# Mutating a minibinder against a DNA-binding response regulator

The target is a DNA-binding response regulator from Pseudomonadota.

Target sequence: MEPTKKVQVLLLDDDDDLREGMKWMFETVDLPMEGFANFESFKSRLDEYVGSDAELCLLLDLRMPDMSGLEVFEWLKRGGYSLERLPVIFLTGHGDISTAVEAVKNGAFDFYEKPTTDQRLIERVKQALQKSGEYLVNLEVLKQWSERIDRLSPREREVMFLVAKGKLNKVIASELDISMRTVEVHRANVFDKLKVRSAAELATLLSRLSDRLGFDQLAGLE

Starting binder: SFLTFENLSIQIKLLFVVNYAKGEVPEYMKELMELSEKGKTASEKEKKKIIKRMIEVYRQYKAEQ

Backbone model:
Amino acid sequence: MEPTKKVQVLLLDDDDDLREGMKWMFETVDLPMEGFANFESFKSRLDEYVGSDAELCLLLDLRMPDMSGLEVFEWLKRGGYSLERLPVIFLTGHGDISTAVEAVKNGAFDFYEKPTTDQRLIERVKQALQKSGEYLVNLEVLKQWSERIDRLSPREREVMFLVAKGKLNKVIASELDISMRTVEVHRANVFDKLKVRSAAELATLLSRLSDRLGFDQLAGLE
Amino acid sequence: SFLTFENLSIQIKLLFVVNYAKGEVPEYMKELMELSEKGKTASEKEKKKIIKRMIEVYRQYKAEQ
Repeated sequence: MEPTKKVQVLLLDDDDDLREGMKWMFETVDLPMEGFANFESFKSRLDEYVGSDAELCLLLDLRMPDMSGLEVFEWLKRGGYSLERLPVIFLTGHGDISTAVEAVKNGAFDFYEKPTTDQRLIERVKQALQKSGEYLVNLEVLKQWSERIDRLSPREREVMFLVAKGKLNKVIASELDISMRTVEVHRANVFDKLKVRSAAELATLLSRLSDRLGFDQLAGLE
Repeated sequence: SFLTFENLSIQIKLLFVVNYAKGEVPEYMKELMELSEKGKTASEKEKKKIIKRMIEVYRQYKAEQ
């Protein structure tokens, strides 16, 4: 009845017994898990999960037939999937540690050598889920501001920009070829729709938006 | 993929607003805005192409800085 935070662990590993065992392990701590035996089955469900409200964590086996965990990881990055939205923890076998360390340097959340302690893996999975949740909260804040800006008329948007640049009302009126009275009306509407009380608060809003906009989210850069 | 395009589109619009308020909108941002508008009515397959182009445009800008 009351909404709860949704979480979903994804496991990509071709080992049937490992997927079954991990599903049961995560059930003991109320973490739902869906396992995938191969890349194609994972790919077929990925966009549904990424598009959902669920906090996500991908457990990714490093060695699989056909397509390695590293190839999947690079495919995610080239496809524009945010590693903050979908944190990746590699599951490695003996002898793959140097490869896993390199993957963490390249943006993976962590790695764990199999077999690993269940409690330590569970804790890192919870931390990865939290990182995914923080991404969703930030995105919702950005969506809210996008919607508020969308409610501005074209004229109100022009006034918003000039107010943000520190222009006086008479300069705005001259630049837009409208009366100062009309500028005052548009200015009031801008402040009301953006829920700011002053030009100073508008400048603060734009600065905070700038801080929340990450080049990593736009370009997939390191 | 739907969420990925929507998220990029939201961020591109907000980036445009912030830079416009600073007084200058670089040419690459105009291209990103055009891609965002094109993608609103695009199929899922076309949205994936548009996402890749958006990333490419931004990477070219960063490389030039």

All structures, and all verdicts on whether a mutation strengthens, weakens or maintains binding, are computed rather than measured.

## Asn7 to Leu and Leu14 to Val

These mutations in the binder's first helix come out behind in the prediction, so the starting design remains the baseline. Asn7 originally touches target Leu139, while Leu14 nestles among target Leu142, Ser146, Leu209 and Leu213. The variant has no reliable pose, but valine may be too short for that largely hydrophobic pocket.

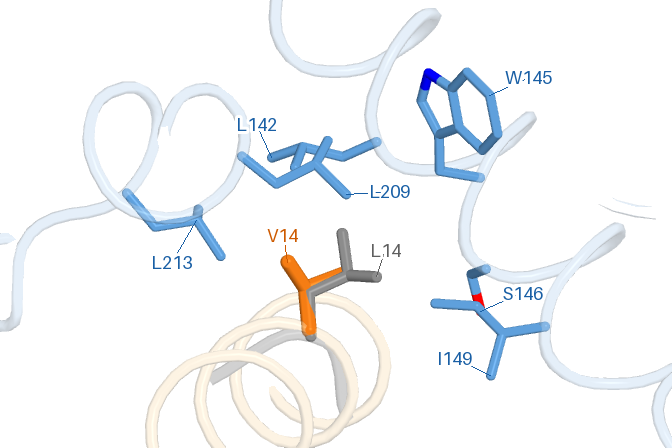
Leu14 (gray) to Val (orange), with target residues including Leu142, Leu209 and Leu213 in blue. These views use one predicted model apiece and draw its polar contacts as dashes; some don't hold up in repeat predictions, and the text doesn't count them.

## Ile10 to Ala and Gly23 to Val

This variant is expected to be a much weaker binder and cannot be placed confidently. Alanine probably gives up Ile10's packing against target Leu142, Lys143 and Ser146. Valine may also strain the loop where Gly23 grazes target Lys165.

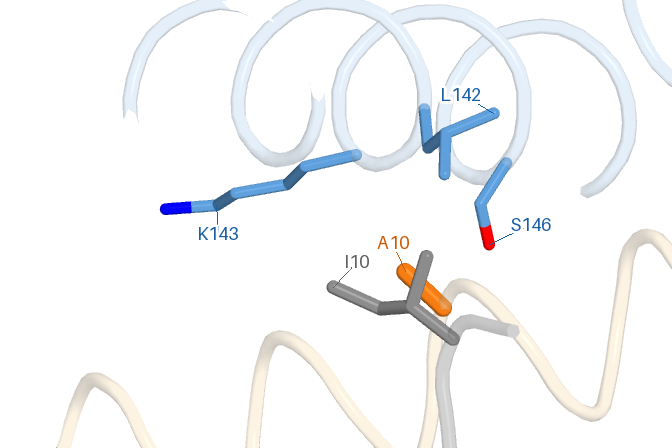
Ile10 to Ala, with target Leu142, Lys143 and Ser146.

## Asn7 to Lys and Arg59 to His

The prediction puts this pair behind. Lys7 keeps the contact with target Leu139 but brings a positive charge near target Arg85, a likely source of repulsion. In the third helix, His59 meets target Glu222 where arginine met Leu221.

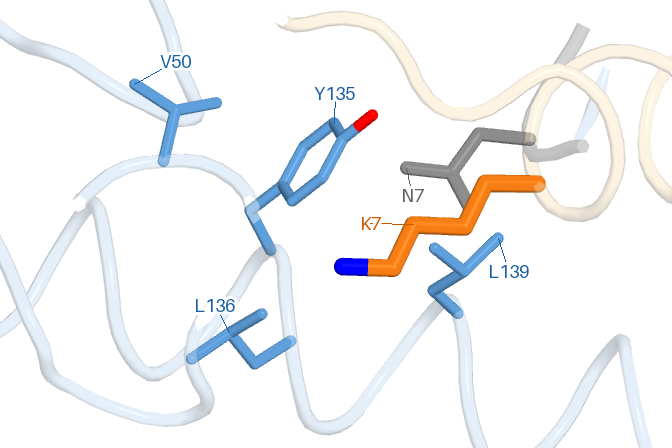
Asn7 to Lys, with target Val50, Tyr135 and Leu139.

## Gln11 to Met and Leu14 to Tyr

Predicted binding falls sharply, and no dependable pose emerges. Both original residues lie against target Leu142 and Leu213. A bulky tyrosine may overfill the space that leucine occupies, though methionine could share the blame.

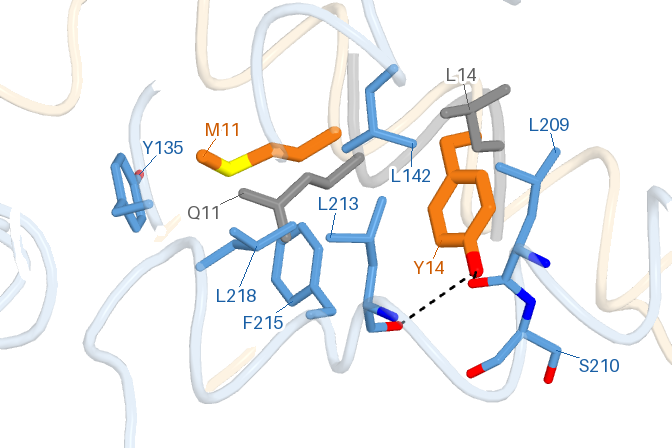
Gln11 to Met and Leu14 to Tyr, with target Leu142, Leu209 and Leu213.

## Lys13 to Gln and Tyr58 to Phe

A weaker binder is expected here. Gln13 hydrogen-bonds to target Ser146 and Asp150 but, being neutral, loses lysine's salt bridge to Asp150. In the third helix, Phe58 keeps tyrosine's contact with target Phe215 and drops Leu221. Either loss could matter.

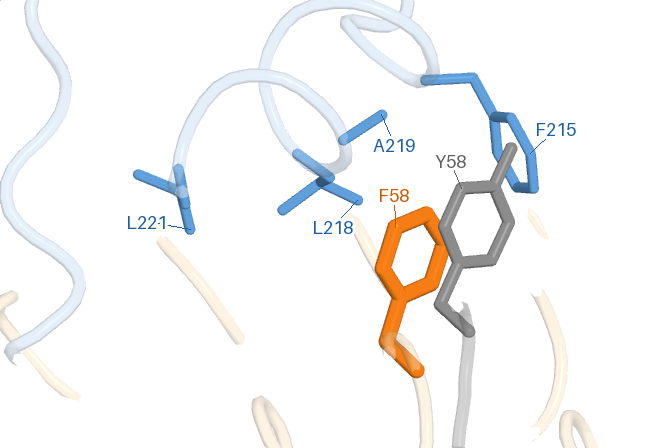
Tyr58 to Phe, with target Phe215 and Leu221.

## Tyr20 to Gln and Ile51 to Lys

This variant comes out about level in the prediction and is not kept. Gln20 rests on target Phe161 as tyrosine did, suggesting that the ring is dispensable. Ile51 only brushes target Gly79 and Lys51 finds no lasting partner, so little seems at stake there.

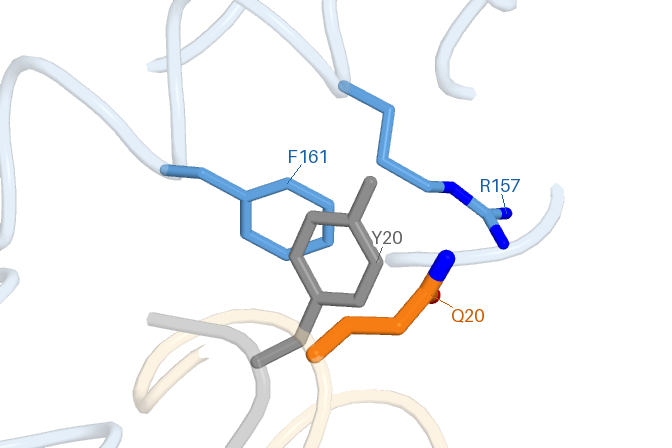
Tyr20 to Gln, with target Arg157 and Phe161.

## Lys13 to Arg and Tyr20 to Leu

Together these mutations fall behind in the prediction. Arg13 preserves the salt bridge to target Asp150 but loses lysine's hydrogen bond and packing with Ser146. Leu20 still touches target Phe161. One reading is that position 13 needs a particular shape as well as a charge.

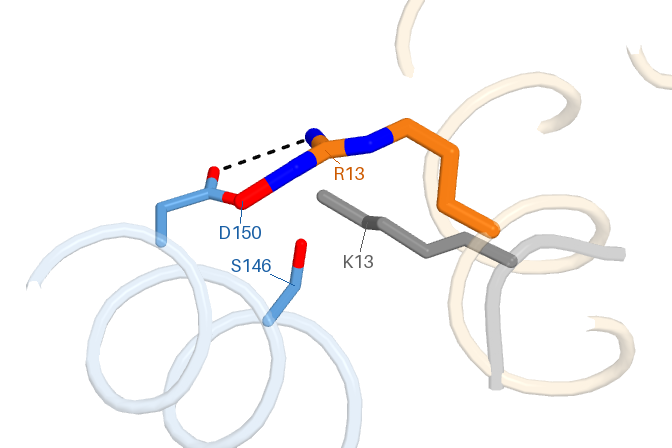
Lys13 to Arg, with target Ser146 and Asp150.

## Ile10 to Trp and Ala21 to Gln

The prediction leaves this variant far behind, without a trustworthy pose. Both mutations add bulk to the first helix. Tryptophan may not fit isoleucine's place against target Leu142, Lys143 and Ser146, and glutamine may crowd target Phe161, Ala164, Lys165 and Leu206, which Ala21 just reaches.

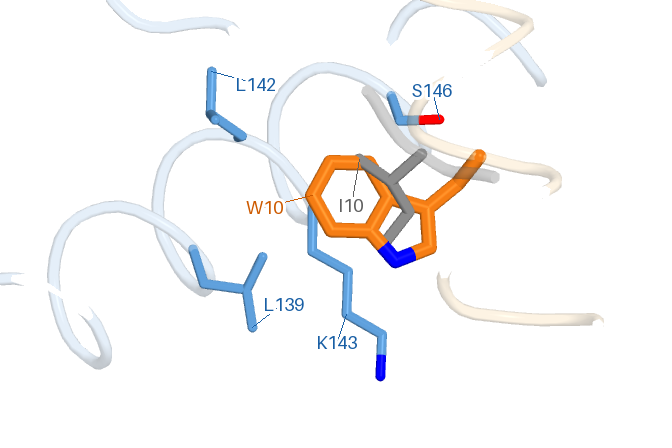
Ile10 to Trp, with target Leu142, Lys143 and Ser146.

## Lys13 to Leu and Ile55 to Val

This pair is expected to weaken binding. Leu13 sits against target Ser146 and Ile149 but can form neither lysine's hydrogen bond nor its salt bridge. Where Ile55 leaned on target Ala219, the shorter valine merely skims Leu221. New packing elsewhere apparently fails to compensate.

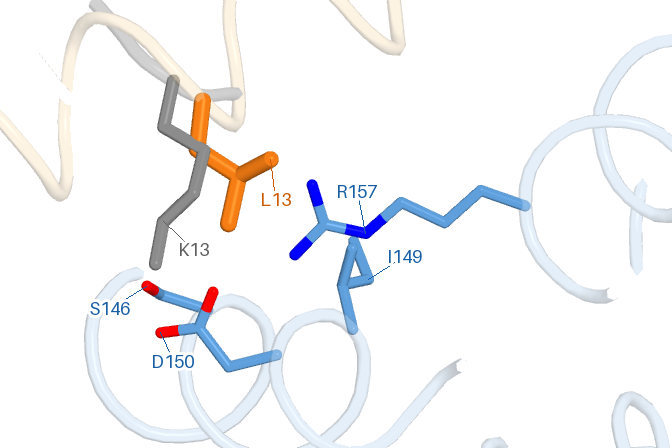
Lys13 to Leu, with target Ser146, Ile149 and Asp150.

## Glu6 to Gln and Gln11 to Pro

In the prediction, this variant trails the baseline. Position 6 loses a faint contact with target Lys143, and position 11 trades target Leu142 and Leu213 for Leu218. Proline lacks a backbone hydrogen-bond donor, so it may also disturb the first helix.

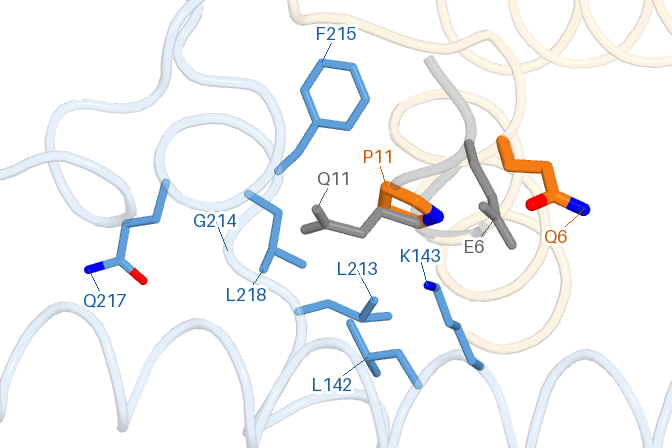
Glu6 to Gln and Gln11 to Pro, with target Lys143, Leu213 and Leu218.

## Tyr20 to Arg and Arg59 to Val

This variant comes out ahead in the prediction and becomes the baseline. Arg20 retains tyrosine's contact with target Phe161, while position 59 moves from target Leu221 to Glu222. Arginine can pair favorably with aromatic rings, but the contacts do not clearly explain the gain or show which mutation supplies it.

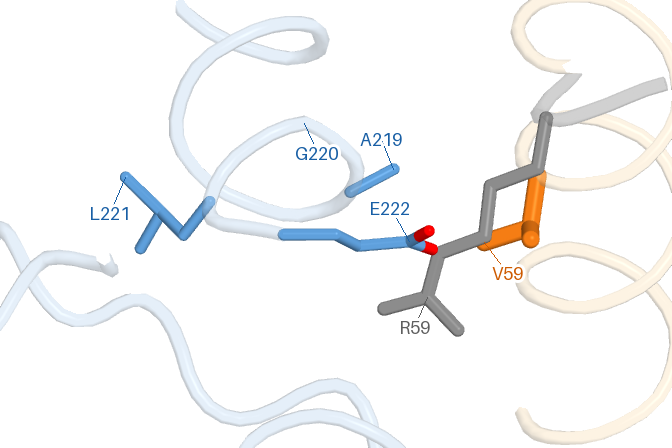
Arg59 to Val, with target Leu221 and Glu222.

## Ile10 to Val and Arg20 to Tyr

Against the new baseline, a much weaker binder is expected. Val10 still touches target Leu142 and Lys143 and adds Ser146, and Tyr20 stays on target Phe161. These contacts explain little, though a smaller hydrophobic surface or the loss of arginine could contribute.

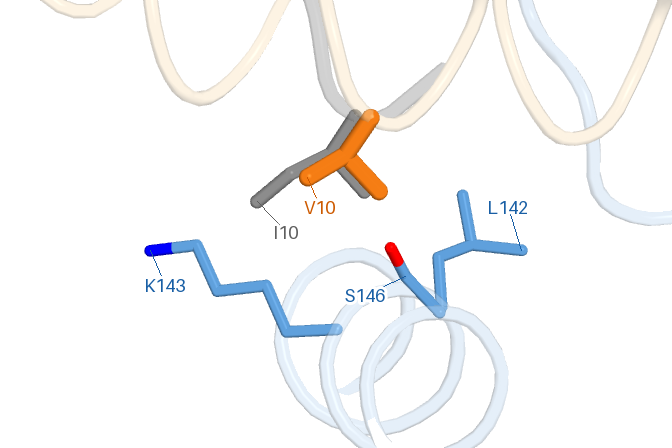
Ile10 to Val, with target Leu142, Lys143 and Ser146.

## Asn7 to Gln and Gly23 to Ile

This pair lands far behind in the prediction, with its placement uncertain. Glutamine modestly lengthens the side chain beside target Leu139. Isoleucine is the more drastic change, and may deny the binder's loop near target Lys165 a shape that glycine allows.

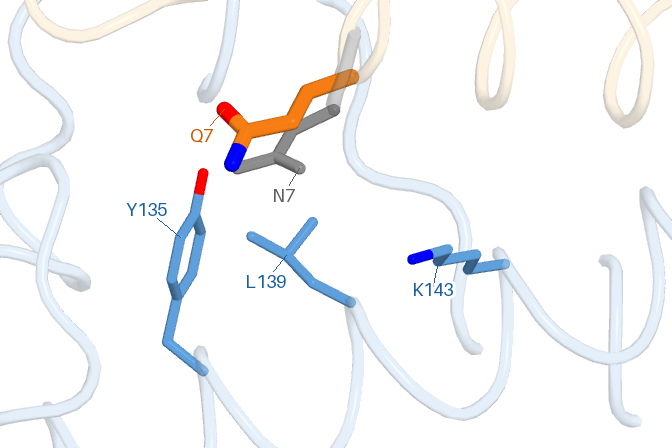
Asn7 to Gln, with target Tyr135, Leu139 and Lys143.

## Gln11 to Gly and Arg20 to Tyr

Far weaker binding is predicted, again with no reliable pose. In this baseline, Gln11 touches target Leu213 and hydrogen-bonds to the backbone of Gly214 and Phe215. Glycine has no side chain to do either and tends to loosen helices. Replacing Arg20 beside target Phe161 may add to the cost.

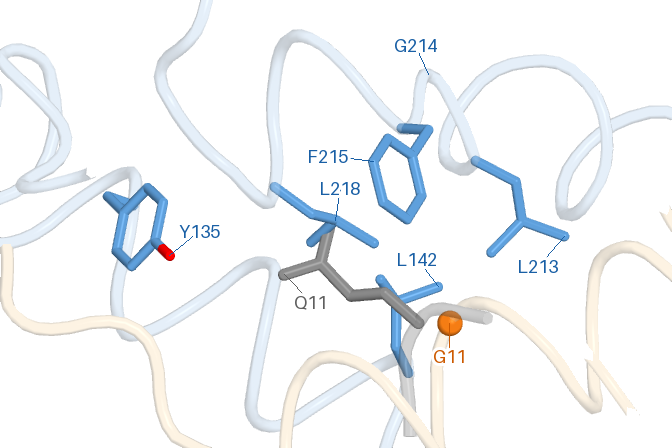
Gln11 to Gly, with target Leu213, Gly214 and Phe215.

## Asn7 to Gln and Gln11 to Ile

This variant is expected to be a stronger binder, and both mutations join the baseline. Ile11 exchanges glutamine's hydrogen bonds and contact with target Leu213 for packing against Phe215 and Leu218, while Gln7 now only grazes target Leu139. The pose shifts, bringing binder Ser1, Phe2 and Leu3 onto target Ala219, Val50 and Leu139, respectively. A better hydrophobic match plausibly helps, although neither mutation is tested alone.

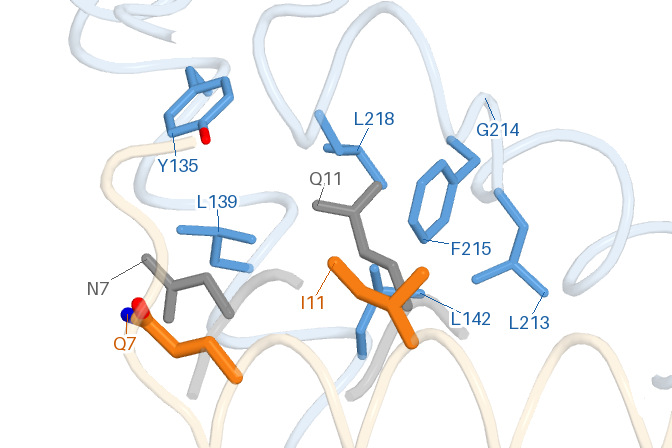
Asn7 to Gln and Gln11 to Ile, with target Leu139, Phe215 and Leu218.

## Ile10 to Val and Arg20 to Tyr, on the updated baseline

Here the pair comes out behind in the prediction. Val10 keeps isoleucine's partners, but binder Leu14 loses target Leu209. In the shifted baseline, Arg20 forms a salt bridge with target Glu158, despite lying near the positive Lys165. Tyrosine keeps only the contact with target Phe161, which may partly explain the drop.

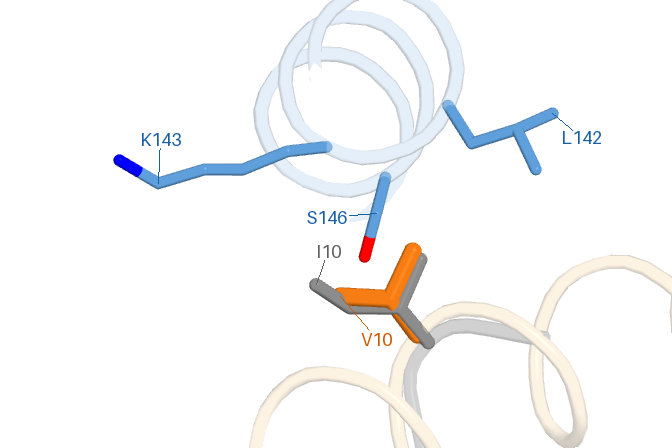
Ile10 to Val, with target Leu142, Lys143 and Ser146.

## What this target wants from a binder

The best design carries Asn7 to Gln, Gln11 to Ile, Tyr20 to Arg and Arg59 to Val. It comes out far ahead of the start in the prediction, with a confidently modelled interface.

Final binder: SFLTFEQLSIIIKLLFVVNRAKGEVPEYMKELMELSEKGKTASEKEKKKIIKRMIEVYVQYKAEQ

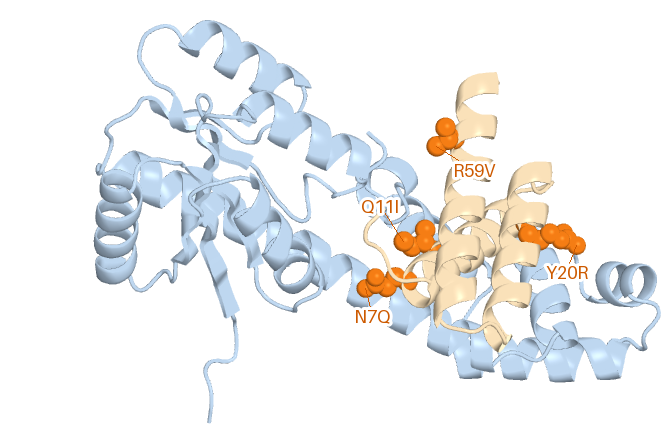
The final complex, with the target pale blue, the binder pale orange and mutated side chains as orange spheres.

The predictions favor a hydrophobic stripe along the binder's first helix. Ile10, Ile11, Leu14, Leu15, Val17 and Val18 cover a target surface that includes Leu142, Ile149, Leu209, Leu213 and Phe215. From the third helix, Ile55 and Tyr58 add packing against target Phe215 and Leu221.

Beside the stripe, they favor positive side chains that reach acidic partners: Lys13 for target Asp150, with a hydrogen bond to Ser146, and Arg20 for target Glu158, with packing against Phe161.

Because mutations come in pairs, lessons about single positions remain inferences. Still, the predictions argue against resizing binder Ile10 or Leu14, replacing Lys13, placing lysine at position 7, putting glycine or proline at 11, or adding bulk at Ala21 or Gly23.